# Editing a nanobody against a PemK/MazF toxin

The target is a PemK/MazF family toxin from a type II toxin-antitoxin system of Thermoplasmata: MIIENLQIWSADVWFEEGTQSKPRPVIVVDSVSYSILQLTSKTEREGYVIKDWEKAGLRKPSVIRTDRLVILRESDFKDYVGTLTERDVEGFLTYLRSNPPYH

The starting binder is a nanobody: QVQLQESGGGLVQAGGSLRLSCAASGRPDSAYVMGWFRQAPGTEREFVAAIMRVFDITYYADSVKGRFTISIDKAKNTVYLQMNSLKPEDTAVYYCAADVSGYGRGLTEYWGQGTQVTVSS

Modelled complex:
């Protein structure tokens, strides 16, 4: 199984409070450490709104949540979903540059 | 889980340069954002610069843009702040900070003890 940066996977996400993990769409931000950001279909959420969500393999309009980095184990990754289109890769990186991690 | 140790502070004349270092230990690869804040006596701690470790995206306070450069050596888990064209108003204690909780509004979970920078005229 090969996991690469900017891929979208369905993965079991472990929460700090020890709640049972459930498969969720995630985007890989560092394939070495298995660092990910979660996706949500709640498009009012703060984050990068994916424009080409269907081409990326998602079933619903989705937002990349940029408010929580999560580190997974390799075994938490279940199914490859897809990858962002070129315009969404550029849009996501532009979003990160324009929305500093502080005030 | 992440320990941060600053070094490189000291006394320098106005117009001079100084390089601060922040060595991270524990679980440093869990830090999504690393950066620098500073605090002069009687003021609130203010943001100076930050870097997103994975994407090498950098951010600077307006007061330091063009003079300071943040960088990271991922192999050494060390973040640097190159400070050029120093001014007396840059005098402060400089704190290294790391955020493992992801991209948030000014949220920083771990701090070093600080290193003093004094710029004399």
């Amino acid at each position: 199984m090969i996991i690469e940066n900017l891929q979208i996977w369905s993965a079991d996400v472990w929460f700090e409070e020890g709640t049972q993990s459930k498969p969720r769409p995630v985007i890989v931000v560092d394939s070495v450490s298995y660092s990910i950001l979660q996706l949500t279909s709640k498009t009012e959420r703060e984050g990068y709104v994916i424009k080409d969500w269907e081409k990326a393999g998602l079933r619903k309009p989705s937002v990349i949540r940029t408010d929580r980095l999560v580190i997974l184990r390799e075994s938490d990754f279940k199914d490859y979903v897809g990858t962002l289109t070129e315009r969404d890769v550029e849009g996501f990186l532009t979003y990160l540059r324009s929305n500093p991690p502080y005030h | 889980q992440v320990q941060l140790q600053e070094s490189g502070g000291g006394l320098v004349q106005a117009g001079g340069s100084l390089r601060l270092s922040c060595a991270a230990s524990g679980r440093p690869d869990s830090a999504y954002v690393m950066g620098w804040f500073r605090q002069a006596p009687g003021t609130e701690r203010e943001f100076v610069a930050a870097i997103m470790r994975v994407f090498d995206i950098t951010y600077y306070a307006d007061s330091v843009k063009g003079r300071f450069t943040i960088s990271i050596d991922k192999a050494k888990n060390t973040v640097y702040l190159q400070m050029n064209s120093l001014k007396p108003e840059d005098t402060a204690v400089y704190y290294c900070a790391a955020d493992v909780s992801g991209y948030g509004r000014g949220l920083t979970e771990y701090w070093g003890q600080g290193t003093q920078v004094t710029v004399s005229s």

Both chains are numbered sequentially, not by an antibody scheme. Every structure and binding outcome here is a computed prediction, with no measurement behind it.

At the outset, binder CDR2 residues M52, F55, I57 and Y59 gather around L96 on a target helix, while R53 and V54 meet target strand residue D30. Binder Y32, V33 and F47 touch target L69, P101 and Y102, respectively. Each mutant is compared with its parent, the best design so far.

## F55L/V100I

Which way does affinity move with F55L/V100I?

Prediction: downward. Binder F55 rests against target V29, L93 and L96, while V100 in CDR3 has no steady contact. The mutant cannot be placed reliably on the target. Leucine may fill that hydrophobic patch less well, but the paired edits prevent assigning blame.

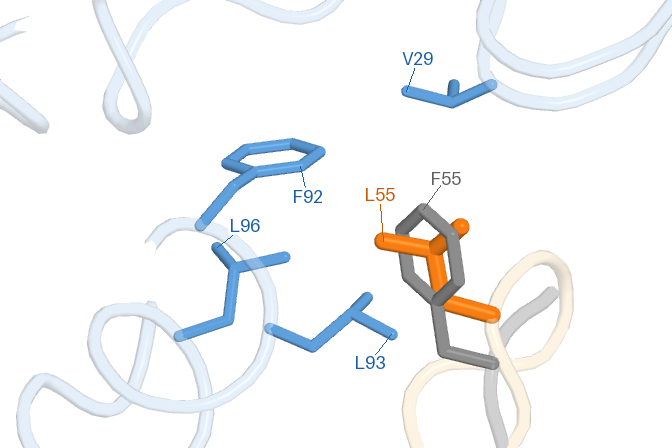
F55L near target V29, F92, L93 and L96, with the old side chain gray, the new one orange and target residues blue. Only one of the repeated predictions is pictured each time, with dashes for its possible hydrogen bonds; a bond that most other predictions lack is treated as absent in the text.

## S30G/V54I

Is binding better after S30G/V54I?

Prediction: no, about unchanged. Binder position 30 loses a faint touch on target I71, and the longer I54 reaches V29 as well as D30. The pose shifts, bringing binder F55 against target F92 and binder Y103 against R68, without net benefit.

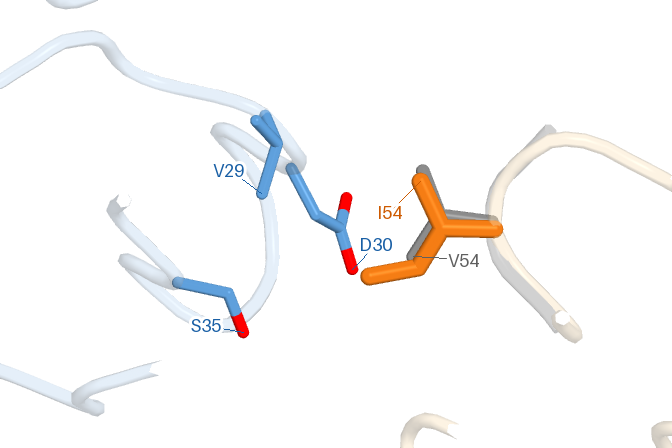
V54I near target V29, D30 and S35.

## Y59V

Imagine changing only Y59V. How would affinity compare?

Prediction: far lower, with no dependable pose. Binder Y59 hydrogen-bonds to the backbone of target L96 and lies against L96, R97, P100, P101 and Y102. Valine lacks both the hydroxyl and the broad ring, which probably explains the loss.

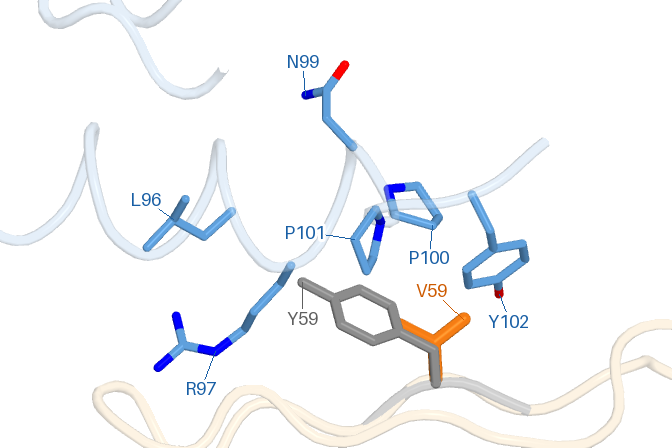
Y59V, laid onto the parent's pose, near target L96, R97 and P100 to Y102.

## Y59I/V100I

Does Y59I/V100I enhance affinity, reduce it or leave it alone?

Prediction: strongly affinity-reducing, and the pose is again uncertain. Isoleucine cannot replace tyrosine's ring or its hydrogen bond to target L96 either. That fits the Y59V result, although V100I may contribute.

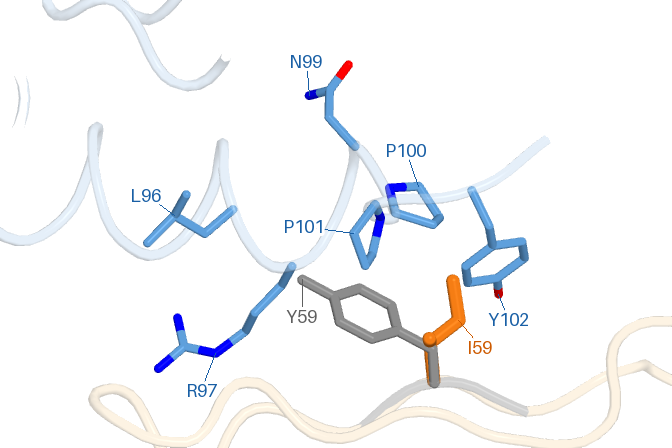
Y59I, laid onto the parent's pose, near target L96, R97 and P100 to Y102.

## I57T/L107E

Is I57T/L107E better, worse or the same?

Prediction: much worse, with no settled placement. Threonine offers less hydrophobic surface where binder I57 leans on target L96 and R97. Glutamate adds charge at CDR3 position 107, which had no steady contact. Either edit could be responsible.

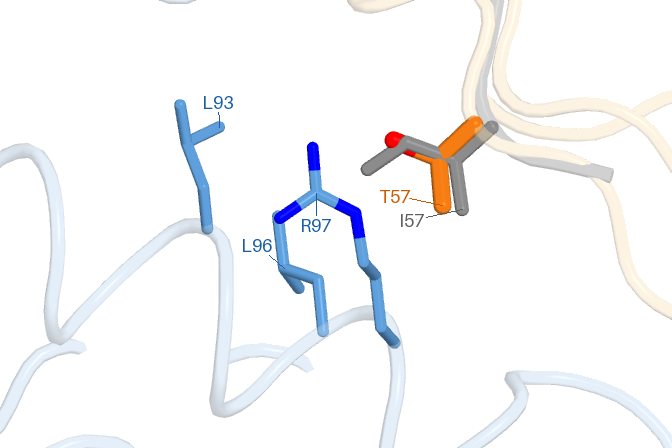
I57T near target L93, L96 and R97.

## Y103L/G106S

What change in binding follows Y103L/G106S?

Prediction: negligible. Binder Y103 has no lasting contact, whereas leucine meets target L37, T66 and L96. Position 106 goes from grazing target P101 to forming a backbone-to-backbone hydrogen bond with it. New contacts evidently need not bring a gain.

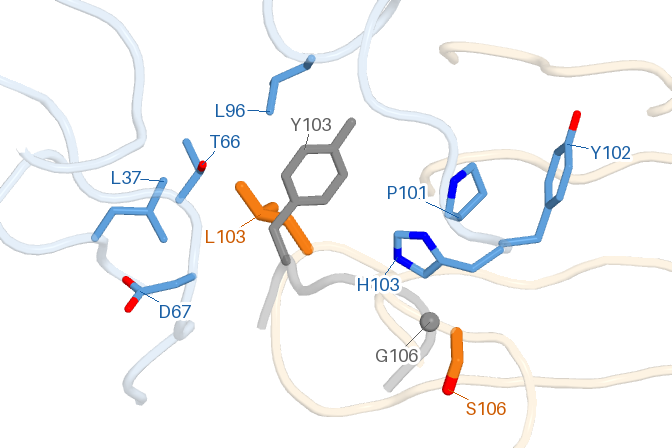
Y103L/G106S near target L37, T66, L96 and P101.

## V54I

Where does affinity go with V54I alone?

Prediction: it stays about level. Isoleucine keeps the contact with target D30 and adds V29, but binder R53 loses its salt bridge to D30. The two effects may offset each other.

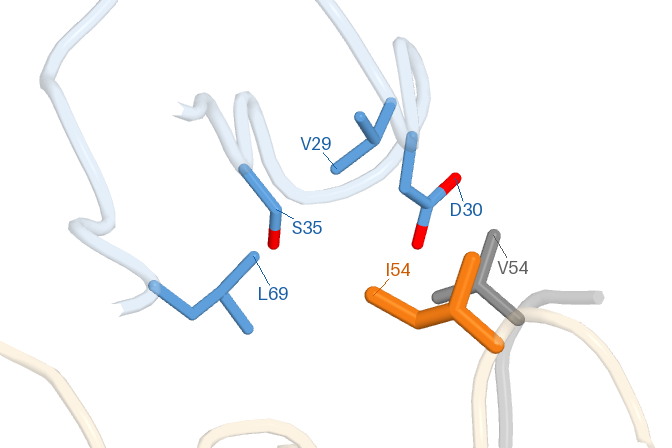
V54I near target V29, D30, S35 and L69.

## Y103I

Does Y103I improve binding?

Prediction: no, it is much the same. Unlike the unengaged tyrosine, isoleucine touches target T66 and P101, and its backbone hydrogen-bonds to that of T66. Binder F55 also reaches F92. These additions do not explain the flat outcome.

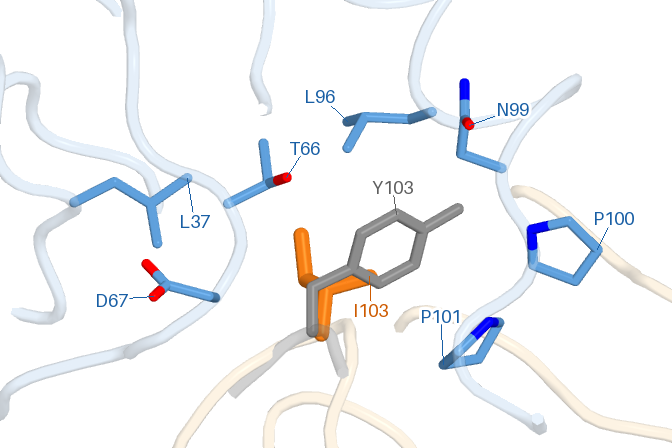
Y103I near target T66, D67 and P101.

## Y32I

Suppose the only difference is Y32I. How does affinity compare?

Prediction: comparable. Either side chain at this CDR1 position rests on target L69, and binder F55 picks up F92. Hydrophobic surface seems sufficient here, even without a ring.

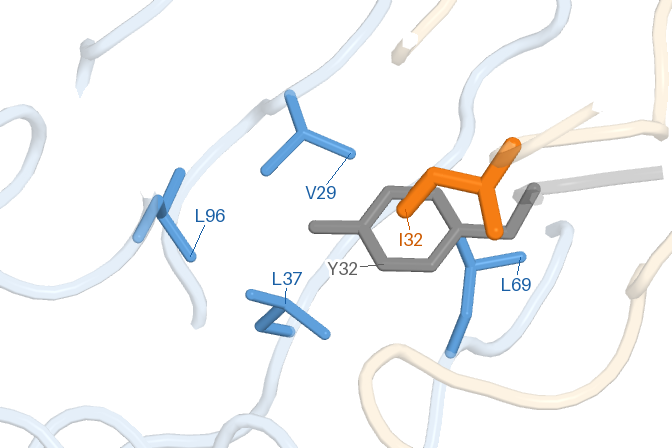
Y32I near target V29, L37, L69 and L96.

## V33M

How would you classify V33M?

Prediction: affinity-neutral. The longer methionine exchanges target P101 for Y102. The pose shifts and binder Y103 meets target R68, apparently trading one arrangement for an equivalent one.

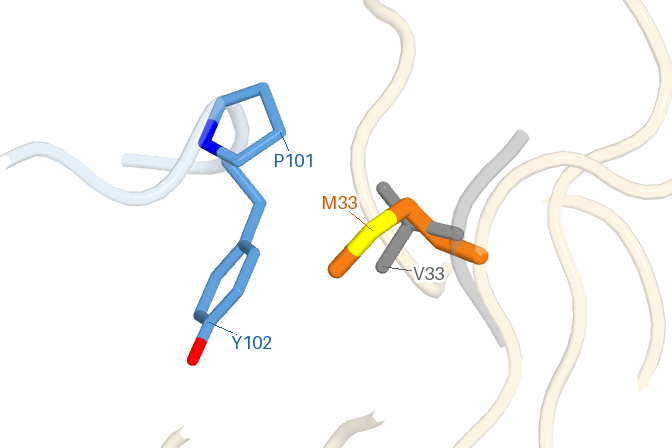
V33M near target P101 and Y102.

## S101R

Does S101R bind better, worse or the same?

Prediction: about the same. Serine and arginine alike only brush target L69 from CDR3, so the added charge finds no steady partner. Binder F55 gains target F92, again without benefit.

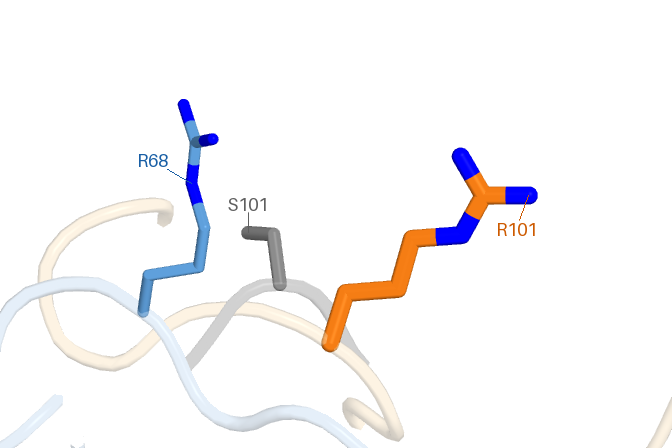
S101R near target R68.

## F55R

What is the binding consequence of F55R?

Prediction: a steep decline, with no trustworthy pose. Arginine puts a charge where the ring lay against target V29, L93 and L96. Together with the F55L mutant, this suggests the patch favors a large nonpolar side chain.

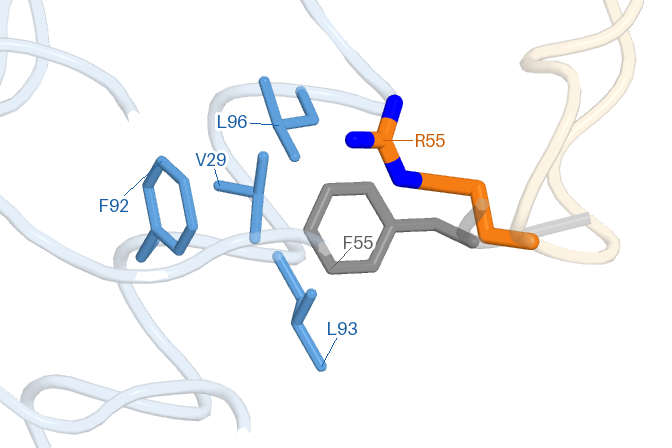
F55R, laid onto the parent's pose, near target V29, F92, L93 and L96.

## V54I/D99L

In which direction does V54I/D99L move affinity?

Prediction: sharply upward, making this the new parent. I54 again adds target V29 to D30. In CDR3, D99 had no steady contact, and leucine only skims target P101. Elsewhere, binder Y32 gains a hydrogen bond to the backbone of target T66, F55 meets F92 and L107 meets D67, while Y59 leaves P101.

V54I alone was neutral, so the gain points to D99L, possibly in cooperation with I54. Leucine's own contact seems too slight to explain it. Replacing the charged aspartate may instead help CDR3 settle against the target.

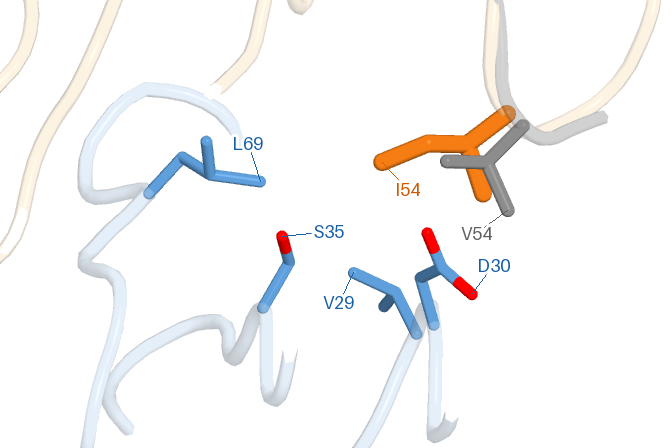
V54I near target V29, D30, S35 and L69.

## G104H

Is binding stronger after G104H?

Prediction: yes, and this mutant becomes the parent. Binder G104 makes a backbone hydrogen bond with target E16. Histidine instead nestles against V13, W14 and L72, hydrogen-bonds to D76 and the W14 backbone, and pairs its own backbone with that of I71.

Binder G102 also gains a backbone bond to I71, while Y103 loses contact with W14. A ring able both to pack and to hydrogen-bond plausibly suits this partly polar site.

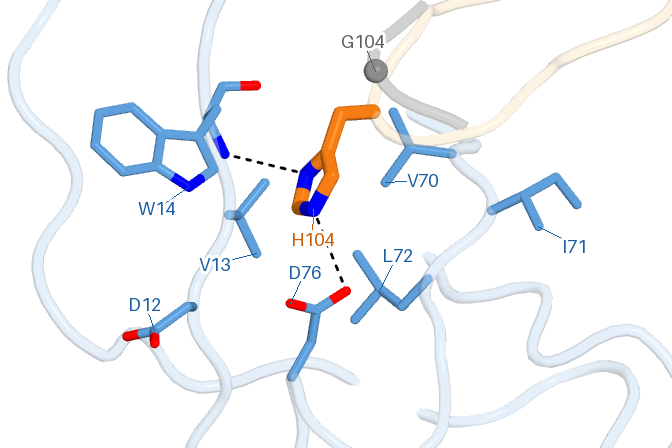
G104H near target V13, W14, I71, L72 and D76.

## I54V/F55Q

Picture the parent with I54V/F55Q. How would its affinity compare?

Prediction: far lower, with no credible pose. Position 54, which touches target V29 and D30, reverts to the shorter valine. Polar glutamine replaces the ring lying on V29, F92, L93 and L96. Earlier results make F55Q the likelier cause, though it is not isolated here.

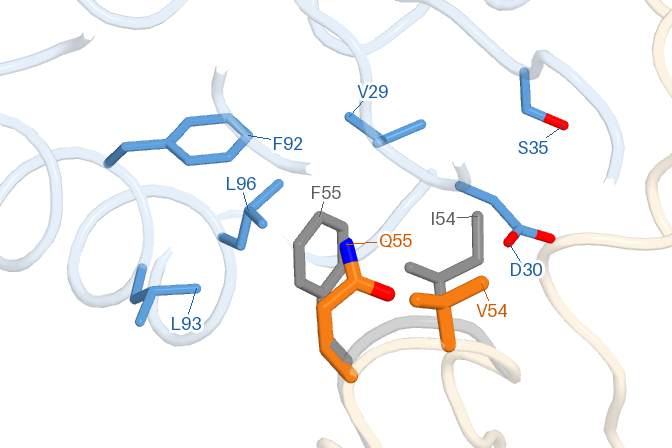
I54V/F55Q, laid onto the parent's pose, near target V29, D30, F92, L93 and L96.

## Y103I on the current parent

Is Y103I now enhancing, reducing or neutral?

Prediction: neutral, so the parent stays. Here binder Y103 lies against target L72 and R73 and hydrogen-bonds to D76. Isoleucine gives up that bond and touches I71 and R73, suggesting that the hydroxyl is dispensable.

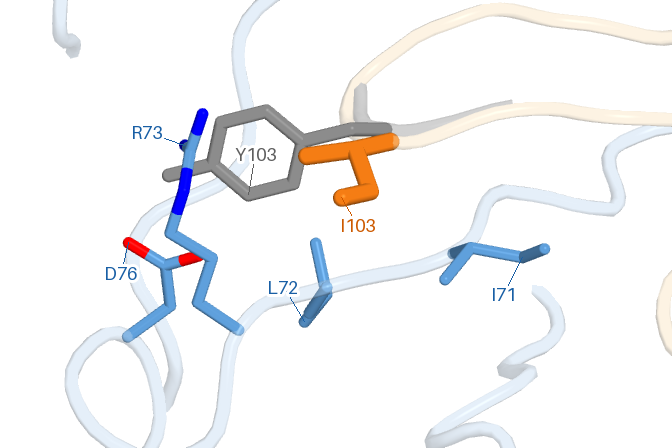
Y103I near target I71, L72, R73 and D76.

## The resulting design

The best design carries V54I/D99L/G104H and is predicted to bind far better than the start, with a confidently modelled interface: QVQLQESGGGLVQAGGSLRLSCAASGRPDSAYVMGWFRQAPGTEREFVAAIMRIFDITYYADSVKGRFTISIDKAKNTVYLQMNSLKPEDTAVYYCAALVSGYHRGLTEYWGQGTQVTVSS

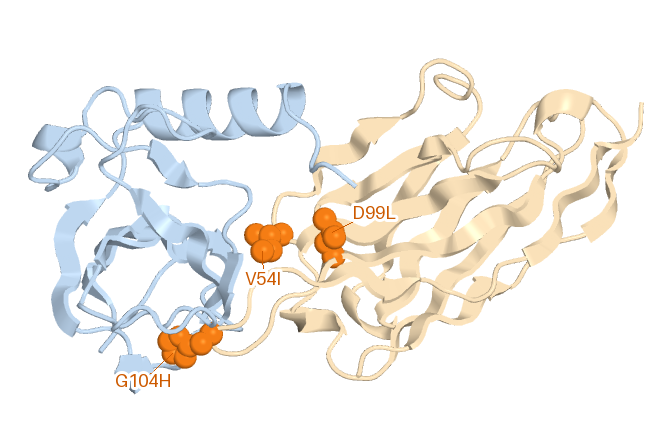
The whole final complex, with the target pale blue, the binder pale orange and the changed side chains as orange spheres.

## What this target wants

The predictions favor two aromatic anchors in CDR2: F55 on the hydrophobic patch of target V29, F92, L93 and L96, and Y59 against L96, R97 and P100, bonded to the L96 backbone. Nonpolar M52 and I57 also cover L96.

In CDR3, they favor leucine over aspartate at 99, tested only alongside I54. They also favor histidine at 104, packing beside target W14 and bonding to D76 as the loop's backbone pairs with I71.

Binder positions 32, 33, 54, 101 and 103 tolerate the alternatives tried. The predictions argue against smaller aliphatic residues at 59, charged, polar or smaller residues at 55, and the I57T/L107E pair. They also caution against judging an edit by added contacts alone.